# Fitting a minibinder to strand edges and exposed side chains

A site built from strands and loops poses a chemical problem: its backbone groups need hydrogen-bond partners, while the greasy and charged side chains between them each need a suitable neighbour. Our example was the Dual OB-containing domain-containing protein from Burkholderiaceae, possibly just one domain of it.

The target sequence: MWTTEQQYHGNKGLPQVLDELKVPLLQANPHGCQTENWVLDATKWWQKTGTAKWSIAASYAENSPVLFVNAGSSKKGSNNEIPLAQSETLPSSLTLIRVDEINVQKFIYYEKVKLVGWFQYNGMGYGLDITDPVIESEYHTKDDGYYAIGESLLCISLSKPINKTNGDGLDYRYKLIAAVMPKPEEGA

The starting minibinder, 68 residues long: DITFNVFGLEREGDSLDVDAQTRFKDDDGKEVVVPLRLTIRSDGKYTLRIEGPKEDRAAAAALLRRQQ

Co-folded model of the target and the binder:
């Protein structure tokens, strides 16, 4: 549950994709041997300092031969799962990429909307669950099927470990699309 | 204070993860781009984890300590 004390300059609610934010730090929180953790100052407001242009965000897209590690596919996806052990050597759990197009597959699964993004990246095909709440809300009322989206930036993240209880009983992390940022049309 | 650009949002139970990048110039003037994850917890706490290669994480942490 999102708390009601959280807000940022001029707005209430959640951060949005492409926002530039300035957030106050309270202190480093070196839990265990990790010095990169920080506790934020919840007594102060966040500031929205701007919104990144898509073209600027695109200049920071990474270019890797594969997304993280390609070690397998689930039944409803492609190149989307990594055994937990192989994920533990990765330096990051997120990456920003640029793709020429992405197709969104919408269907109902266990009475919930399910979205899978299908795209090619550096010669490899991917089918990854979409968790972007804006896309999820937009597609809620659409018929099941496939929908083409043109050139886009994608934020790809790794899930928490998930146990395949109905499979080999081992833990996996899944590649997810945390945001789809379509290239704006000229003049937009 | 830390400034970053938001690139994704993920709901995790009672918390929200914000996927982002911060950018700064190192001592040689080279731009370093560092991924980070902000967790916004339902208990009102906010935590930030800097990710990426070890050198980049160390550089970002040093910069943040100087700003305190």
């Amino acid at each position: 549950m999102w708390t009601t004390e959280q807000q940022y300059h001029g707005n209430k609610g959640l951060p949005q994709v492409l926002d530039e934010l300035k957030v106050p730090l309270l202190q480093a929180n070196p839990h265990g041997c990790q010095t990169e953790n920080w506790v934020l100052d919840a007594t102060k407001w966040w500031q929205k300092t701007g919104t990144a242009k898509w073209s600027i965000a695109a200049s920071y897209a990474e270019n890797s031969p594969v997304l993280f590690v390609n070690a397998g596919s689930s039944k409803k996806g492609s190149n989307n799962e990594i055994p937990l052990a192989q994920s533990e050597t990765l330096p990051s759990s997120l990456t920003l990429i640029r793709v020429d197009e992405i197709n969104v597959q919408k269907f109902i699964y266990y009475e919930k909307v399910k979205l899978v993004g299908w795209f090619q990246y550096n010669g490899m095909g991917y089918g990854l669950d979409i968790t972007d709440p804006v896309i999820e809300s937009e597609y809620h009322t659409k018929d099941d099927g496939y929908y083409a989206i043109g050139e886009s930036l994608l934020c790809i993240s790794l899930s928490k470990p998930i146990n395949k209880t109905n499979g080999d009983g081992l833990d996996y992390r899944y590649k997810l699309i945390a945001a789809v940022m379509p290239k704006p049309e000229e003049g937009a | 204070d830390i400034t970053f650009n938001v690139f994704g949002l993920e709901r995790e139970g009672d918390s929200l993860d914000v996927d982002a990048q911060t950018r700064f110039k190192d001592d040689d003037g080279k731009e370093v781009v560092v991924p980070l994850r902000l967790t916004i917890r339902s208990d009102g706490k906010y935590t930030l984890r800097i990710e990426g290669p070890k050198e980049d994480r160390a550089a970002a942490a040093a910069l943040l300590r100087r700003q305190q």

Every structure and binding outcome here was predicted by computer, and none was measured. At each step, a script made replacements in the best design so far, which we will call the parent.

## 1. Gly52 to Asn

We began in a binder loop, where Gly52 made a backbone hydrogen bond with the target's Pro91. Gly52 to Asn: a worse binder, by prediction.

The asparagine still bonded to Pro91 and lay against it and Ser92, but contacts shifted elsewhere, with the binder's Phe7 losing target Ala57 and Met181. Perhaps this loop needed the backbone freedom of glycine. The parent stayed.

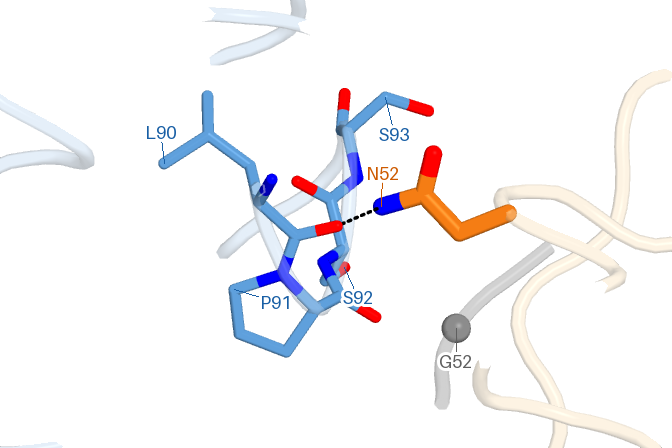
Gly52 to Asn near target Pro91 and Ser92, with the old binder laid onto the new pose, the old side chain gray, the new one orange and target residues blue. The close-ups each come from a single predicted structure, whose polar contacts are dashed; only those that persist from model to model count as bonds in the text.

## 2. Asp1 to Glu, Asp19 to Glu and Leu48 to Phe

The binder's Asp1 formed a salt bridge with target Lys22, its Asp19 lay against Leu94 and Cys155, and its Leu48 held Trp38 through backbone and side chain. Introduced into the parent, these replacements produced no net change in predicted binding.

Glu1 preserved the bridge, Glu19 also reached target Ser157, and Phe48 added Leu25 and Leu40. Each retained its chemical character, which may explain the tolerance, although opposing effects could have cancelled. None was kept.

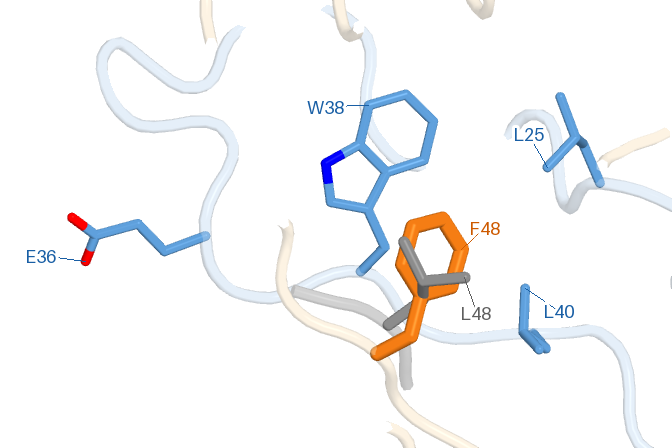
Leu48 to Phe among target Leu25, Glu36, Trp38 and Leu40.

## 3. Arg37 to Tyr and Arg57 to Gln

The binder's Arg37, in its third strand, hydrogen-bonded to target Ser93, while Arg57, in its helix, formed a salt bridge with Glu36. When tyrosine and glutamine were introduced, the modelled complex was weaker.

Tyr37 rested on target Leu94 without the serine bonds, and Gln57 only grazed Glu36. The binder's N-terminus also lost its links to Lys22 and Val23. Giving up polar partners was a plausible cause, though neither replacement could be blamed alone. Both were dropped.

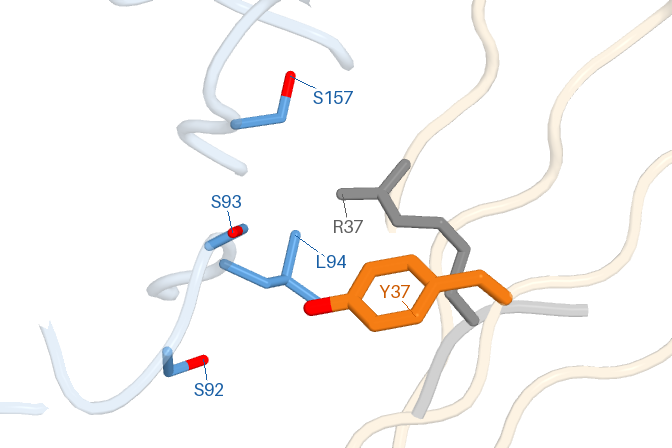
Arg37 to Tyr beside target Ser92, Ser93 and Leu94.

## 4. Arg65 to Phe

Further along the binder's helix, Arg65 leaned on the target's Trp38. Arg65 to Phe: a poorer binder in the prediction.

The ring touched Trp38 and Asn29, but the binder's Gln68 lost Trp38 and its Ile50 lost Glu36. A rigid ring may have fitted less easily than a flexible arginine, which can lay its charge against a tryptophan face. Arginine stayed.

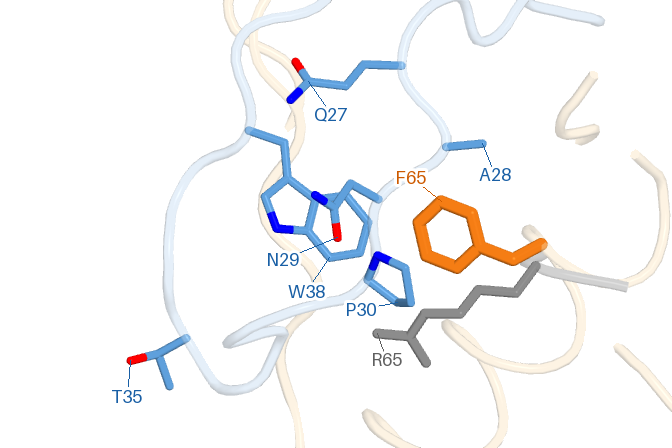
Arg65 to Phe near target Asn29 and Trp38.

## 5. Glu31 to Arg

Glu31, in the binder's third strand, lay against target Tyr60 and hydrogen-bonded to it. Placed in the parent, arginine left computed binding about where it was.

Arg31 found no lasting partner, so the original bond was probably worth little, as is common where water competes. We continued with the same parent.

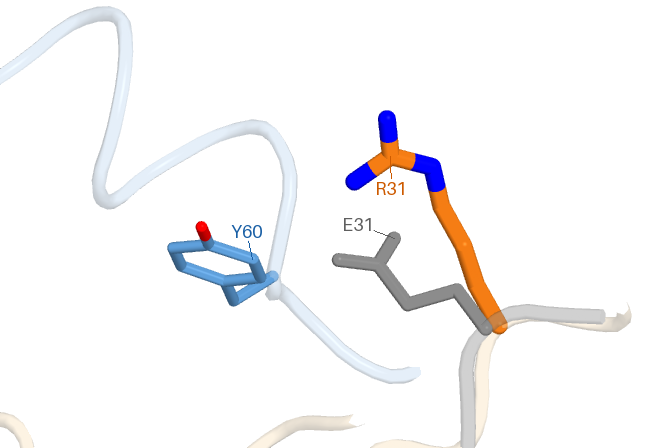
Glu31 to Arg beside target Tyr60.

## 6. Asp43 to Trp

Asp43 sat in a binder loop, with no persistent contact to the target. When tryptophan was introduced, the predicted complex was weaker.

Trp43 made no lasting contact either, and the small shifts elsewhere did not explain the loss. An effect on the loop's own shape was one possibility. The replacement was discarded.

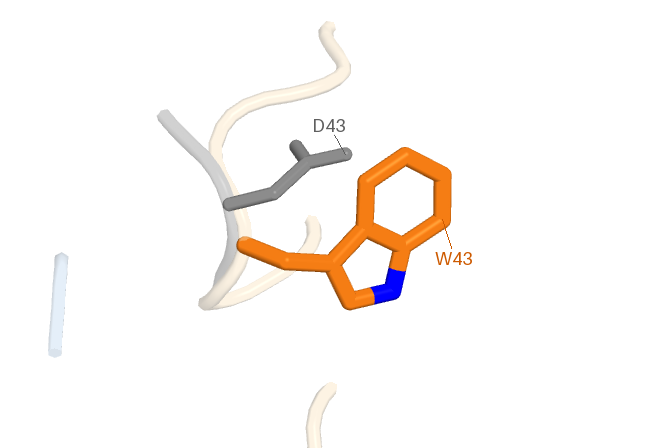
Asp43 to Trp, with no target residue near enough to draw.

## 7. Tyr46 to Gln

In the binder's fourth strand, Tyr46 paired its backbone with target Leu40 and lay against Leu40, Ala42 and Trp46. Tyr46 to Gln: a better binder, according to the model.

Glutamine preserved the pairing and the contacts with Leu40 and Ala42, and now hydrogen-bonded to the target's Trp46. A slimmer polar side chain apparently suited this spot better than an aromatic ring. This design became the parent.

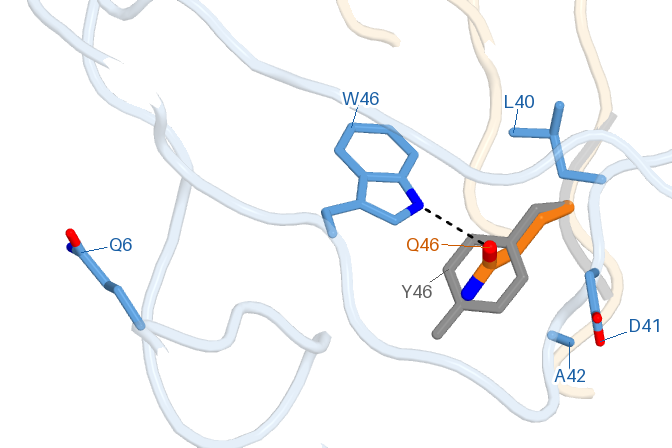
Tyr46 to Gln among target Leu40, Ala42 and Trp46.

## 8. Gln21 to Arg

Gln21, in the binder's second strand, only brushed target Tyr60 and Leu96. Introduced into the new parent, arginine produced no net change in predicted binding.

It settled against both residues and formed a salt bridge with target Glu62. The cost of stripping water from the charges may have offset those gains. The parent kept its glutamine.

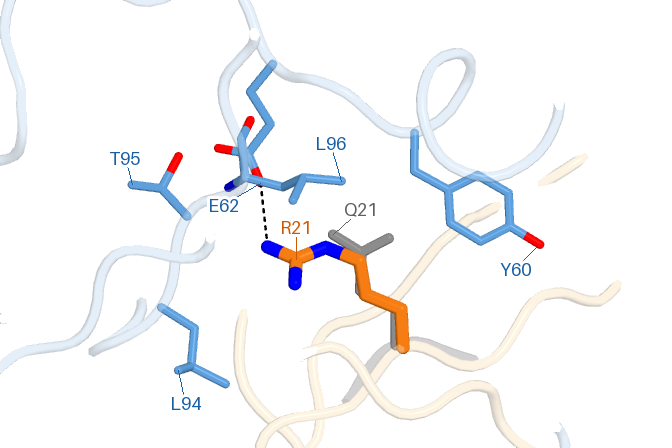
Gln21 to Arg near target Tyr60, Glu62 and Leu96.

## 9. Asp1 to Glu, Leu48 to Lys and Arg57 to His

The binder's Asp1 and Arg57 formed salt bridges with target Lys22 and Glu36, respectively, and its Leu48 nestled against Trp38 and Leu40. When all three were replaced, the modelled complex was far weaker.

The model could no longer place the binder reliably. Glu1 had been tolerated in step 2, so suspicion fell on the others: lysine brought charge to a greasy patch that had accepted phenylalanine, and histidine probably could not sustain the bridge. The parent stood.

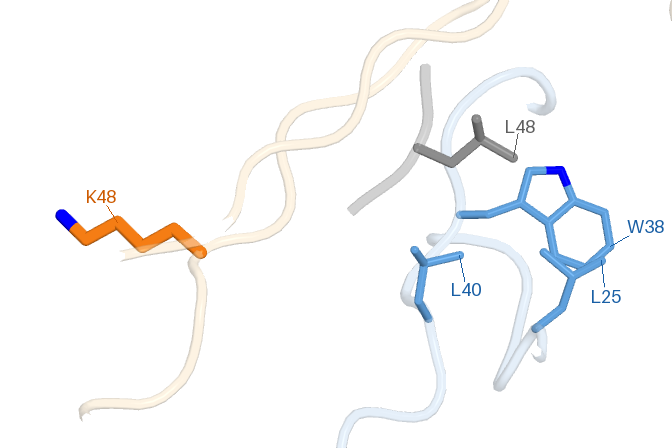
Leu48 to Lys, laid onto the earlier design's pose, with target Leu25, Trp38 and Leu40.

## 10. Phe4 to Arg and Glu51 to Met

Phe4, in the binder's first strand, paired with target Leu21 and covered Leu21, Val23 and Trp46. Its loop residue Glu51 hydrogen-bonded to target Ser92 and Ser93. Phe4 to Arg with Glu51 to Met: a far worse predicted binder.

No trustworthy arrangement emerged. Arginine would put charge on a hydrophobic surface, and methionine could not replace the carboxylate's hydrogen bonds, so either might have been responsible. Neither was kept.

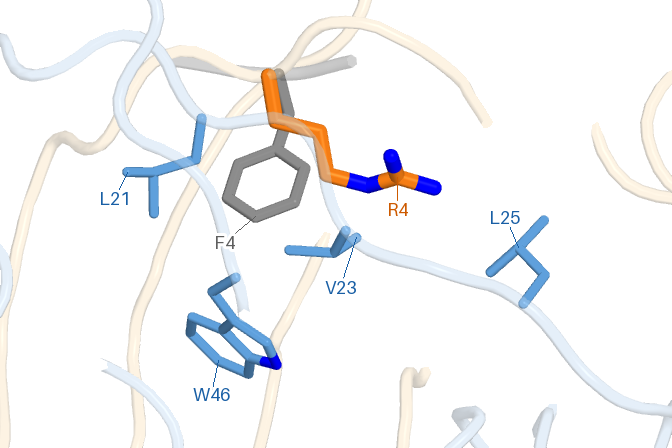
Phe4 to Arg by target Leu21, Val23, Leu25 and Trp46.

## 11. Leu16 to Lys, Arg37 to Gln and Gly44 to Pro

The binder's Leu16 skimmed target Leu14 and Pro15, its Arg37 bonded to Ser93, and its Gly44 lightly touched Ala42. Introduced together, these replacements produced a large loss in computed binding.

The binder's position was too uncertain to read contacts from. Proline, lacking a backbone NH, might have disrupted the fourth strand, lysine might have disturbed the fold, and glutamine might have fallen short of Ser93. All were discarded.

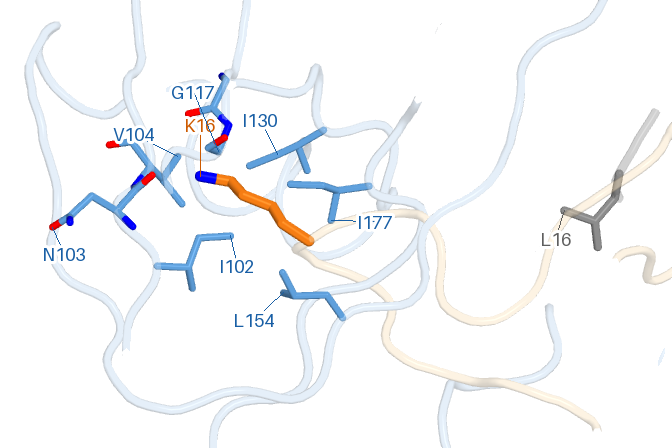
Leu16 to Lys, laid onto the earlier design's pose, with target residues including Ile102, Val104, Val116 and Ile130.

## 12. Pro53 to Phe

The binder's loop residue Pro53 made only glancing contact with target Pro91. When phenylalanine was introduced, the complex was predicted to be weaker.

The ring spread over target Leu90, Pro91 and Ser92, but the binder's Glu51 lost Ser92 and its Pro35 lost Leu94. The added surface seemed to come at the expense of the loop's existing fit. Proline remained.

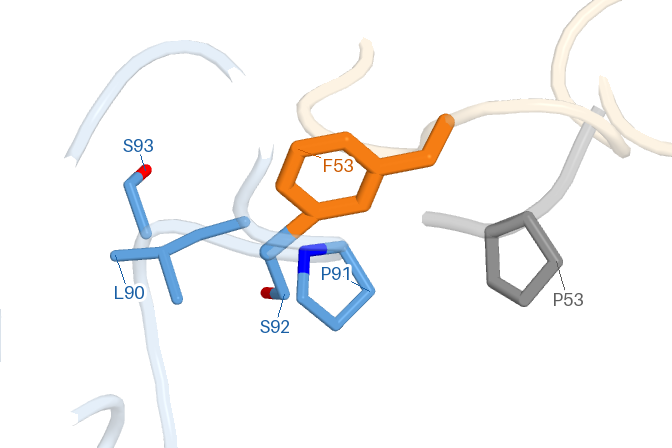
Pro53 to Phe near target Leu90, Pro91 and Ser92, with the old binder laid onto the new pose.

## 13. Thr3 to Arg and Ala61 to Asp

Thr3, in the binder's first strand, rested on target Glu20, while Ala61, in its helix, hardly reached Thr35 and Trp38. Thr3 to Arg with Ala61 to Asp: a better binder, as modelled.

Asp61 lay against target Glu36 and hydrogen-bonded to Trp38. Arg3 lay against Lys22, despite their like charges. The tryptophan bond offered the readier explanation, but the replacements were never separated. Both entered the parent.

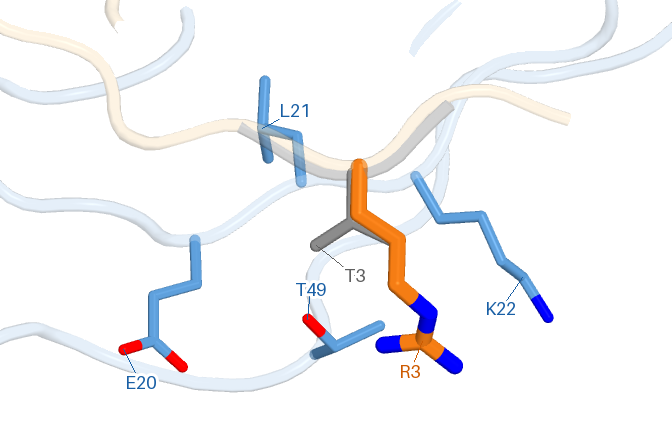
Thr3 to Arg beside target Glu20 and Lys22.

## 14. Asp19 to Leu

In the binder's second strand, Asp19 still faced target Leu94 and Cys155. Introduced into the parent, leucine produced a gain in predicted binding.

Leu19 touched only Cys155, while the binder's Gln21 gained a hydrogen bond to the backbone of Tyr60. The likely benefit was removing a charge from a nonpolar patch, something the glutamate in step 2 had not done. Leucine was carried forward.

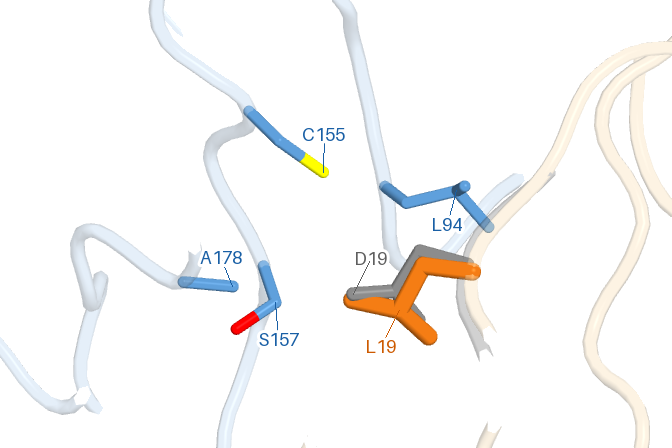
Asp19 to Leu near target Leu94, Cys155 and Ser157.

## 15. Asn5 to Ile, Glu12 to Asp and Gln21 to Arg

The binder's Asn5 grazed target Asp19, Glu20 and Ala52, its Glu12 touched Lys160, and its Gln21 bonded to the Tyr60 backbone. When these replacements were introduced, the modelled complex was tighter.

Ile5 lay against target Leu18, Ala52 and Tyr60, and Asp12 formed a salt bridge with Lys160. Arg21 kept the backbone bond, touched Leu96 and bridged to Glu62. Since Arg21 alone had made no difference in an earlier parent, the gain may have come from its companions or from the combination. All were kept.

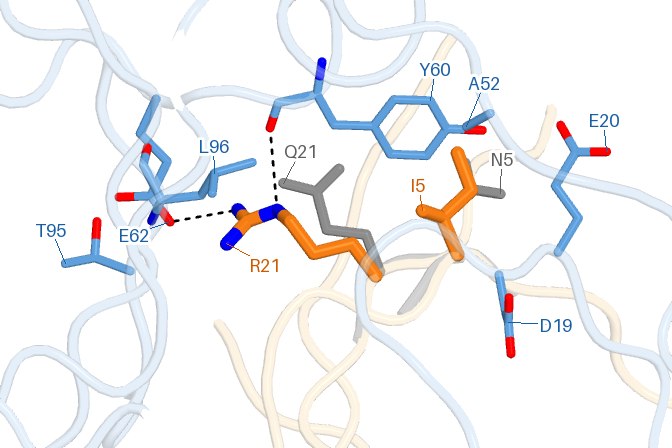
Gln21 to Arg and Asn5 to Ile, with target Ala52, Tyr60, Glu62 and Leu96.

## What the predictions favored

Step 15 gave the best design overall, with a confidently modelled interface and far better predicted binding than the start. It carried Arg3, Ile5, Asp12, Leu19, Arg21, Gln46 and Asp61.

Its sequence: DIRFIVFGLERDGDSLDVLARTRFKDDDGKEVVVPLRLTIRSDGKQTLRIEGPKEDRAAADALLRRQQ

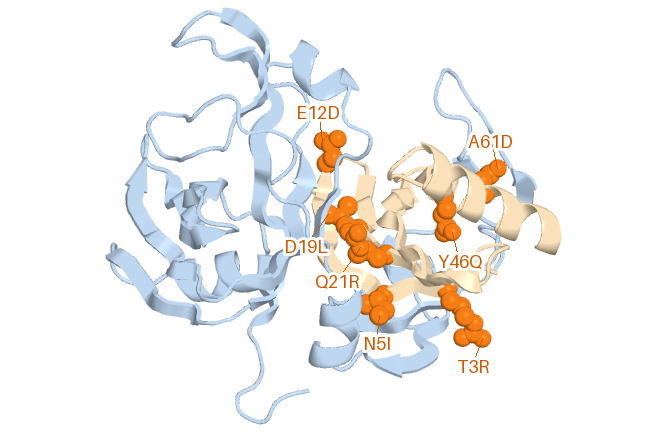
The final complex, with the target pale blue, the binder pale orange and side chains differing from the start as orange spheres.

The favored interface rested on backbone pairing: binder residues 2, 4 and 6 with the target from Leu18 to Val23, and residues 46, 48 and 50 with Leu40, Trp38 and Glu36. Over that framework, the predictions favored nonpolar binder side chains: Phe4 on Leu21 and Val23, Ile5 and Phe7 around Tyr60, Leu48 on Trp38, and Leu19 by Cys155.

They favored polar partners elsewhere, with the binder's Gln46 and Asp61 bonding to target Trp46 and Trp38, and its Arg37 and Glu51 to the Ser92–Ser93 loop. Its Asp12, Arg21 and Arg57 met opposite charges at Lys160, Glu62 and Glu36. Of all these, only Gln46 and Leu19 improved predicted binding when tested alone.

The predictions argued against replacing the binder's Gly52 or Pro53 with larger residues, and against aromatic rings at 43 and 65. More tentatively, since those replacements came in groups, they disfavored charge at 4 or 48, proline at 44, and giving up the polar bonds at 37, 51 and 57.